Scientist: The target is a cytochrome c domain-containing protein.

Target sequence: MRVRPPSRPAGRLAAAGLLLALWPALAQAGDPQAGKRKAGQCQTCHGMDGVAKIPQAPNLAGQQELYLKKALTDYKTGARRNEMMSLVAPALSEQDIDDLAAYYSAIPVEVKAPP

Starting binder sequence: LKHMSDKELEKEAKKKKKKFMKKIKKMYYEYKKENGDNDSSDEEDEKIFSQAYNSIKVKDVMKLIRKELAQ

In silico complex, binder last:
């Protein structure tokens, strides 16, 4: 009676998945220049300089990149809701979110502590 | 109404999109006036609003309305 050899497909799938996961993170990271080109759709509320143009919008200039990515992703998925951003965010791709977060987080800000 | 046809949903989505842009326009010009901001012309502002309007896709607004109705 011949014993069937062990299954071999699992190792190949895992290796292929790991190769895709090893794609350079910096090459997939947000591009601030692409974000600048995409920010035109954001500027009615947040400005090209990340300084809010309506009182209901936060400034974005210099905010933490990871926070901006999380906030945009949460608005896109519906995990976070706002009557304005919930209408805007669903059209953003994951690359758009990465690029916009890279752009706005890179805007320099100067902070002065109160006296 | 828990149940809407795709046609009814599309009509509601277009209405919601227009109402949103009208609200944003109002907030923008009120804030600009309060701050004495004359850095952009009316023509530049209308281009900016066109960009924002076109960024909102009706199909995505329909999906949002469906989620709200399912709750």
């Amino acid at each position: 009676m011949r014993v069937r050899p062990p299954s071999r497909p699992a190792g190949r799938l895992a290796a292929a998945g790991l190769l895709l996961a090893l794609w350079p993170a910096l090459a997939q990271a947000g591009d601030p220049q692409a974000g600048k080109r995409k920010a035109g759709q954001c500027q009615t509320c947040h400005g090209m300089d990340g300084v809010a143009k309506i009182p209901q919008a936060p400034n974005l200039a210099g905010q933490q990149e990871l926070y901006l990515k999380k906030a945009l992703t949460d608005y896109k998925t519906g995990a976070r809701r706002n009557e304005m951003m919930s209408l805007v965010a669903p059209a953003l791709s994951e690359q758009d979110i990465d690029d916009l977060a890279a752009y706005y987080s890179a805007i320099p800000v100067e902070v002065k502590a109160p006296p | 109404l828990k149940h809407m046809s795709d046609k009814e949903l599309e009509k509601e989505a277009k209405k919601k999109k227009k109402k949103f842009m009208k609200k944003i326009k109002k907030m923008y010009y009120e804030y600009k006036k309060e701050n004495g901001d004359n850095d952009s012309s009316d023509e530049e502002d209308e281009k900016i609003f066109s960009q924002a309007y076109n960024s909102i896709k009706v199909k995505d607004v329909m999906k949002l309305i469906r989620k709200e109705l399912a709750q």

All structures and binding effects here are predicted, not measured.

The first trial changes binder Phe49 to Ser and Ile56 to Asp. The original residues rest against target Thr44 and Val88, respectively. What happens?

Colleague: The pair is expected to hurt badly, and no reliable bound arrangement emerges. Losing two hydrophobic contacts may be responsible, though the edits cannot be judged separately.

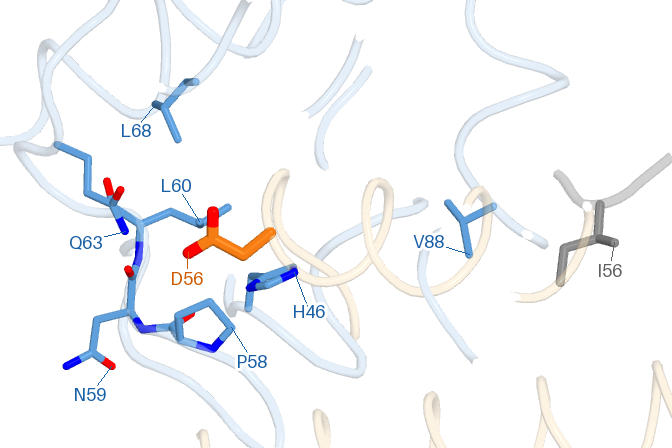
Ile56 to Asp is overlaid on the parent's pose near target His46, Leu60 and Val88, with the old side chain gray, the new one orange and target residues blue. The close-ups each come from a single predicted structure, whose polar contacts are dashed; only those that persist from model to model count as bonds in the text.

Scientist: What about Phe49 to Tyr with Ala52 to His? Phe49 meets target Thr44, while Ala52 grazes target Gln41 and Thr44.

Colleague: Predicted affinity falls sharply. The binder cannot be placed with confidence, perhaps because the larger, more polar side chains fit poorly here.

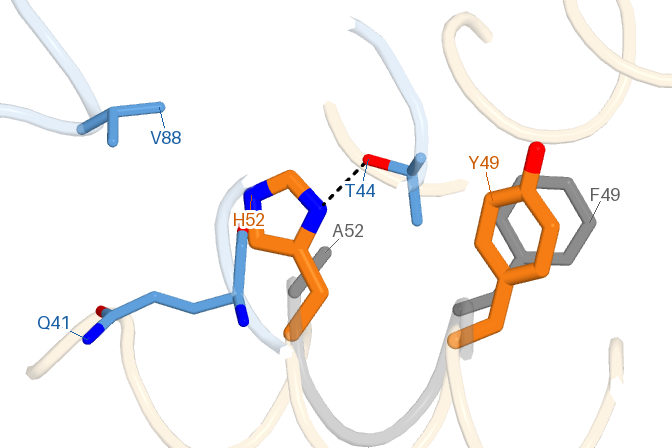
Ala52 to His and Phe49 to Tyr appear with target Gln41, Thr44 and Val88.

Scientist: And Phe20 to Val with Lys47 to Arg? Phe20, in the first helix, lies against target Met84, Leu87 and Val88; Lys47 has no stable partner.

Colleague: This comes out far ahead in the prediction and becomes the parent, the design that receives further edits. Val20 contacts target Glu83, Met84 and Leu87, Arg47 brushes target Gln43, and binder Val61 leaves target Leu87. A smaller hydrophobic residue may seat the helix better, but neither edit is isolated.

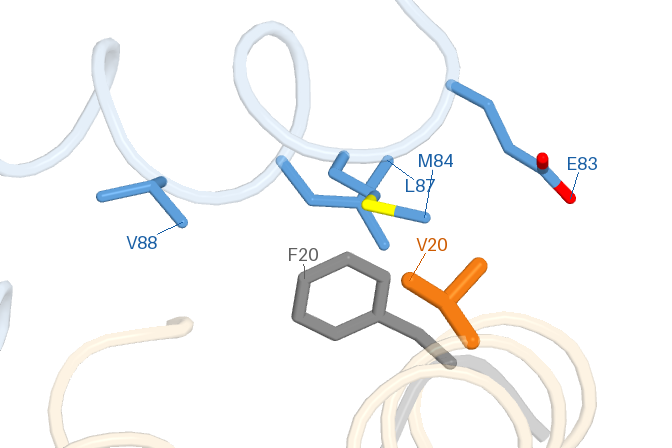
Phe20 to Val is shown beside target Glu83, Met84, Leu87 and Val88.

Scientist: Next come Lys23 to Asn and Lys67 to Ser. Lys23 forms a salt bridge with target Glu83, and Lys67 hydrogen-bonds to the backbone of target Thr77.

Colleague: Predicted affinity drops steeply. Asn23 hardly reaches Glu83, and Ser67 bonds to target Arg81 instead. Contacts shift elsewhere: binder Asp39 gains a salt bridge to target Lys53, while packing on target Gly40, Gln41 and Cys45 is lost. The long lysines probably help position the binder.

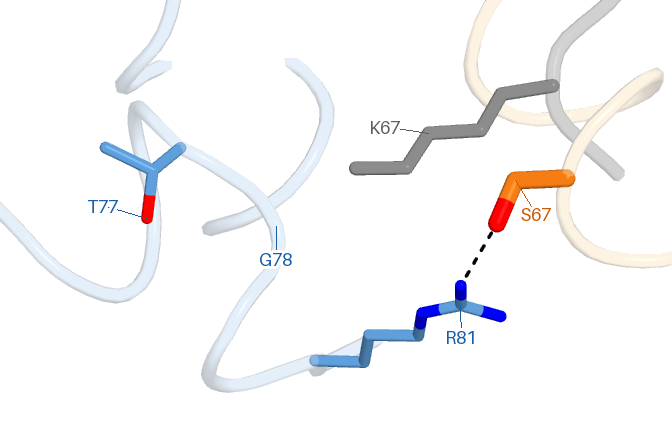
Lys67 to Ser appears with target Thr77, Gly78 and Arg81.

Scientist: How do Gln51 to Asn and Ile56 to Arg fare? Gln51 covers target Gly40, and Ile56, in a loop, touches target Leu87 and Val88.

Colleague: They come out behind in the prediction. Asn51 has no lasting contact, Arg56 bonds to the backbone of target Gln41, and binder Ser55 and Asp60 lose their packing. Arginine likely substitutes poorly at a hydrophobic patch.

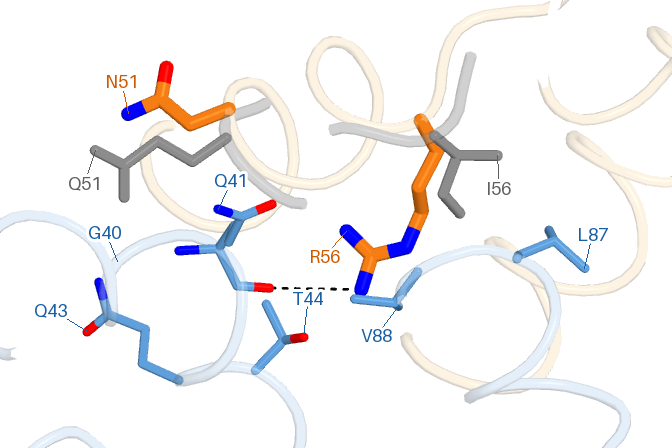
Ile56 to Arg and Gln51 to Asn appear with target Gly40, Gln41, Leu87 and Val88.

Scientist: What of Phe49 to Leu and Ser55 to Glu, where the second helix meets target Thr44 and Gln41?

Colleague: They are expected to hurt greatly. Both positions keep their partners and new contacts appear elsewhere, so the contacts do not explain it.

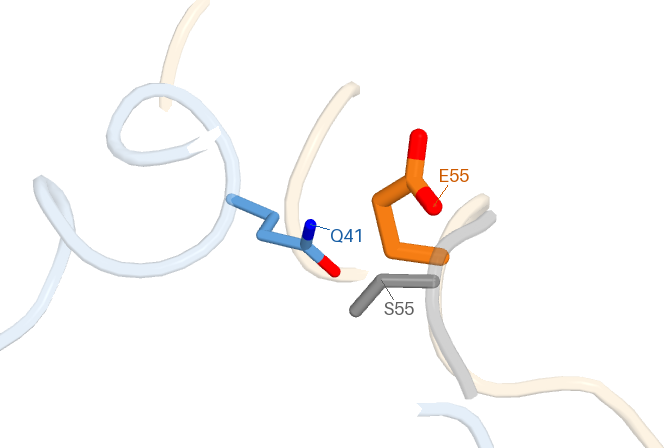
Ser55 to Glu is shown beside target Gln41.

Scientist: Then Lys17 to Tyr with Tyr28 to Asp? Lys17 skims target Leu87, and Tyr28 leans on target Lys53.

Colleague: The variant lands far behind in the prediction, with no dependable pose. Aspartate might attract lysine, but plausibly cannot replace the ring's packing surface. Tyr17 could also contribute.

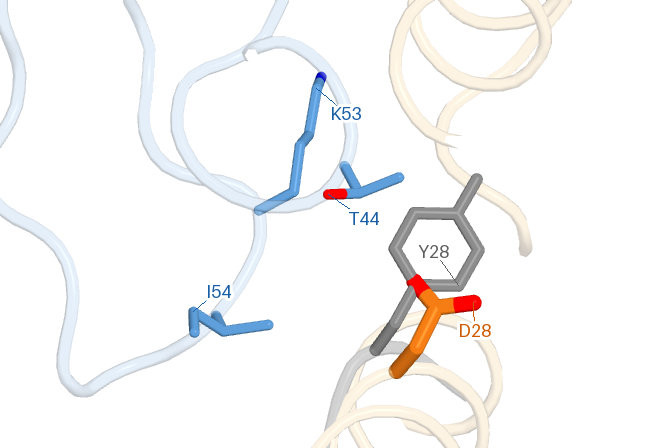
Tyr28 to Asp is overlaid on the parent's pose near target Thr44, Lys53 and Ile54.

Scientist: Consider Lys23 to Thr and Leu64 to His. Lys23 pairs with target Glu83; Leu64, in the third helix, contacts target Ser86.

Colleague: Predicted affinity falls. Thr23 only grazes target Met84, and His64 rests on target Leu87. A lost salt bridge again accompanies a setback, suggesting that the charge pair matters.

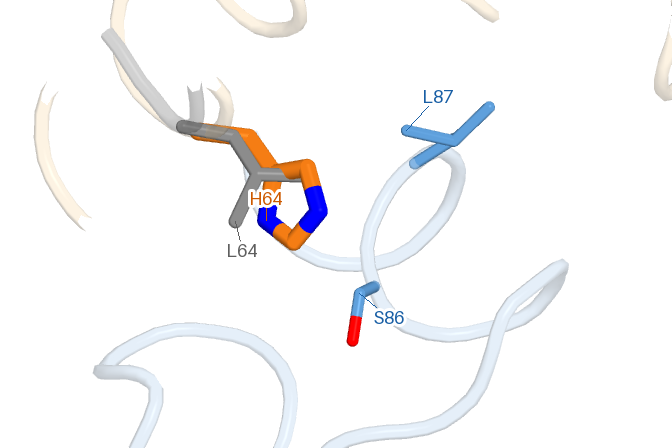
Leu64 to His appears with target Ser86 and Leu87.

Scientist: What about Met27 to Leu and Ile48 to Asn? Met27 touches target Ile54, Gln56 and Met84, and Ile48 touches target Gln43 and Thr44.

Colleague: These are expected to help, and both enter the parent. Leu27 keeps Ile54 and Gln56, while binder Lys23 picks up Met84. Asn48 lies against Gln43 and hydrogen-bonds to it. An amide may suit that polar neighbour better, although the leucine could share the credit.

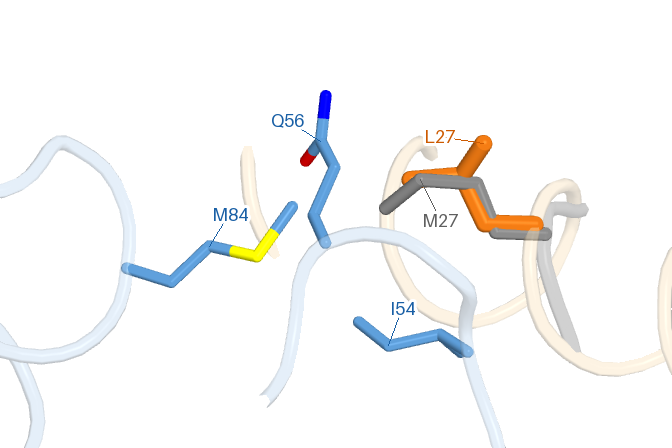
Met27 to Leu is shown with target Ile54, Gln56 and Met84.

Scientist: And Gln51 to Thr with Tyr53 to Met? Gln51 sits on target Gly40, while Tyr53 has no consistent target contact.

Colleague: Predicted affinity is about level, so the parent stays. Thr51 shifts to target Gln41 and Met53 remains unengaged, so one contact apparently replaces another.

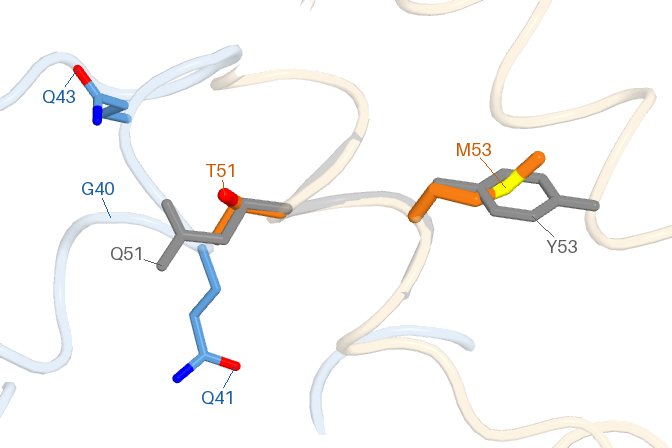
Gln51 to Thr and Tyr53 to Met appear with target Gly40, Gln41 and Gln43.

Scientist: Suppose Gln51 to Thr comes with Tyr28 to Phe, at the contacts with target Gly40 and Lys53, respectively?

Colleague: The prediction hardly moves. Thr51 again meets target Gln41, and Phe28 holds Lys53, suggesting that the tyrosine hydroxyl is dispensable.

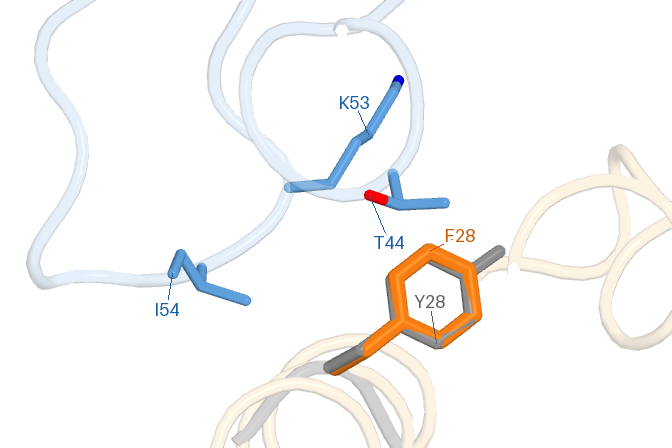
Tyr28 to Phe is shown near target Thr44, Lys53 and Ile54.

Scientist: How about Phe49 to Leu with Lys67 to Arg? The old residues contact target Thr44 and the backbone of target Thr77.

Colleague: No real change is expected. Leu49 keeps Thr44, which binder Tyr28 and Asn48 also engage, while Arg67 only brushes target Thr77 and Gly78. Leucine's tolerance here casts suspicion on Glu55 in the earlier trial, though the parent differs.

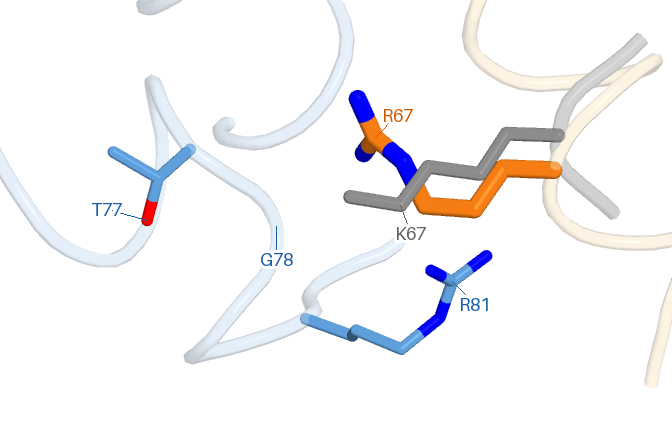
Lys67 to Arg appears with target Thr77, Gly78 and Arg81.

Scientist: Next are Asp60 to Lys and Gln71 to Glu. Asp60 rests on target Pro90, and Gln71 just reaches target Arg81.

Colleague: They finish roughly even with the parent in the prediction. Lys60 spans target Pro90 and Ala91, and Glu71 forms a salt bridge with Arg81. At the chain's end, flexibility and competing water may make that bridge worth little.

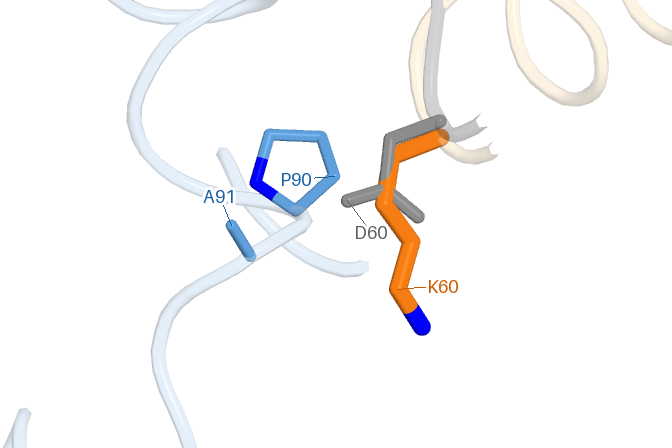
Asp60 to Lys is shown beside target Pro90 and Ala91.

Scientist: What do Ile24 to Lys and Asp60 to Asn do? Ile24 nestles against target Cys45 and Met84, and Asp60 against target Pro90.

Colleague: They are expected to hurt. The same contacts persist, but Lys24 brings a charge against nonpolar, sulfur-containing residues. That seems the likelier cost, since position 60 appears to tolerate even charge reversal.

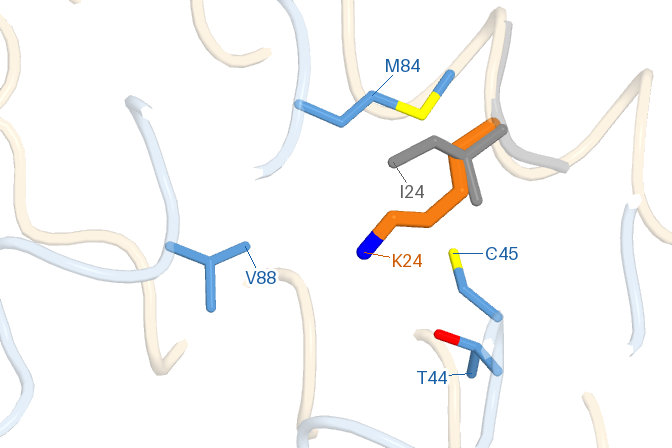
Ile24 to Lys appears with target Thr44, Cys45, Met84 and Val88.

Scientist: And Gln51 to Ile with Ala52 to Pro? Gln51 contacts target Gly40; Ala52 lightly touches target Gln41 and Thr44.

Colleague: This pair comes out behind in the prediction. Ile51 covers Gly40 and Gln41, and Pro52 keeps the light contacts, but binder Asn48 loses its hold on target Gln43. Proline, lacking a backbone hydrogen-bond donor, probably distorts the second helix.

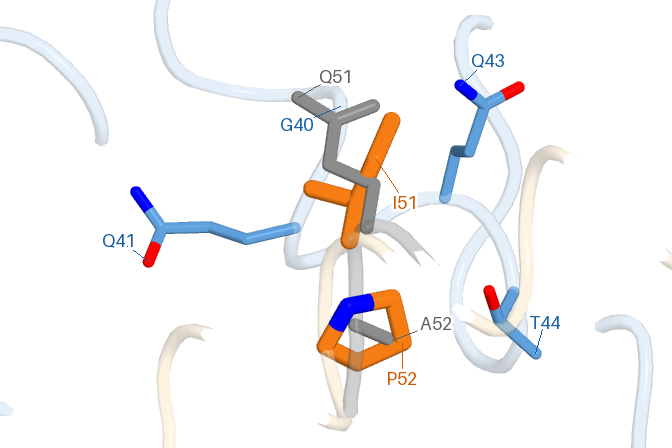
Gln51 to Ile and Ala52 to Pro appear with target Gly40, Gln41, Gln43 and Thr44.

Scientist: What follows from Phe49 to Arg and Gln51 to Arg, at the contacts with target Thr44 and Gly40?

Colleague: Predicted affinity stays much the same. Arg49 and binder Asn48 make backbone hydrogen bonds with Thr44, binder Tyr28 also touches it, and Arg51 keeps Gly40. These contacts may offset the lost ring.

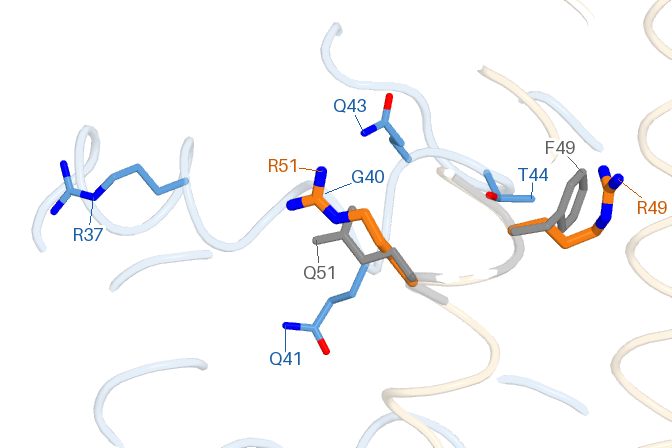
Gln51 to Arg and Phe49 to Arg appear with target Arg37, Gly40 and Thr44.

Scientist: In the binder's loop, how do Ile56 to Val and Lys57 to Arg fare? Ile56 contacts target Leu87 and Val88, and Lys57 grazes target Ala91.

Colleague: They are expected to make little difference. Val56 retains both partners, and Arg57 settles against Ala91. A smaller branched hydrophobic residue seems sufficient at 56.

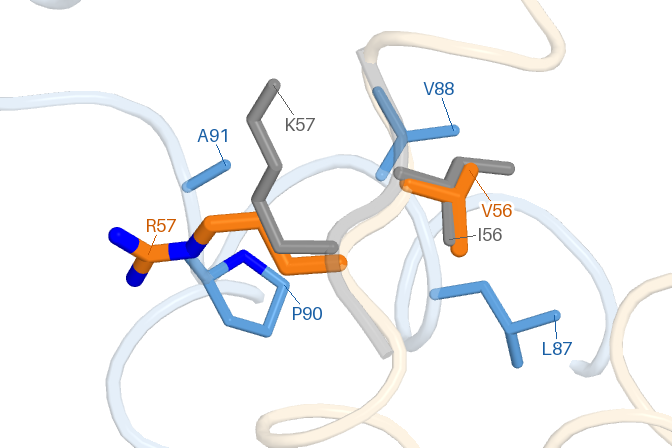
Ile56 to Val and Lys57 to Arg appear with target Leu87, Val88, Pro90 and Ala91.

Scientist: What about Tyr31 to Arg with Gln51 to Ile? Tyr31 lies across target Lys53, Ile54 and Pro55, and Gln51 on target Gly40.

Colleague: The prediction is essentially a tie. Arg31 touches Ile54 and hydrogen-bonds to its backbone, perhaps compensating for lost packing, while Ile51 moves to target Gln41.

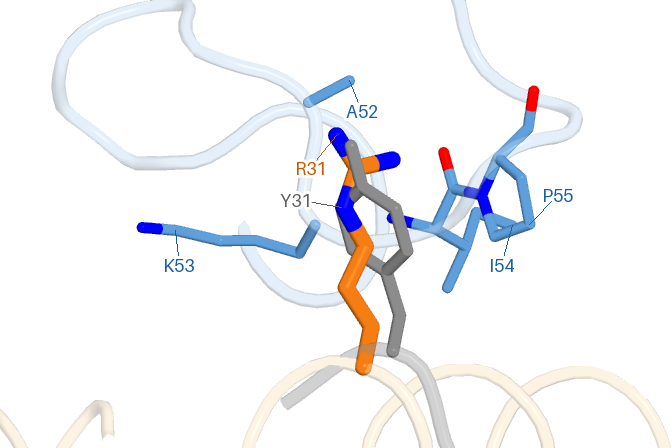
Tyr31 to Arg is shown with target Ala52, Lys53, Ile54 and Pro55.

Scientist: Which design is best overall?

Colleague: The one carrying Phe20 to Val, Lys47 to Arg, Met27 to Leu and Ile48 to Asn. It comes out far ahead of the start in the prediction, with a confidently modelled interface.

Its sequence: LKHMSDKELEKEAKKKKKKVMKKIKKLYYEYKKENGDNDSSDEEDERNFSQAYNSIKVKDVMKLIRKELAQ

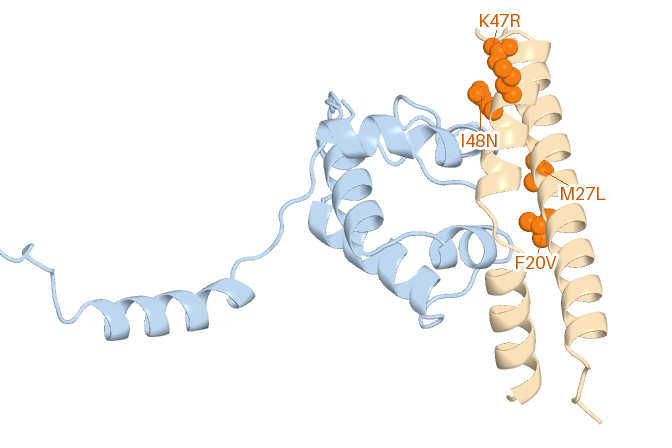
The final complex shows the target in pale blue and the binder in pale orange, with side chains that differ from the start as orange spheres.

Scientist: So what does this target want from a binder?

Colleague: Paired edits leave individual roles uncertain, but the predictions favor aliphatic side chains at the centre: Val20 on target Met84 and Leu87, Ile24 on target Cys45 and Met84, Leu27 on target Ile54, and Ile or Val at 56 on target Leu87 and Val88. Around them, they favor Lys23 opposite target Glu83, an aromatic ring at 28 against target Lys53, and Asn48 bonded to target Gln43. Binder positions 31, 49, 51 and 60 accept some variety.

They disfavor charges at binder positions 24 and 56, short polar replacements for Lys23, Asp at 28, His or Pro at 52, and probably Glu at 55. Extra contacts at the rim bring no clear predicted gain.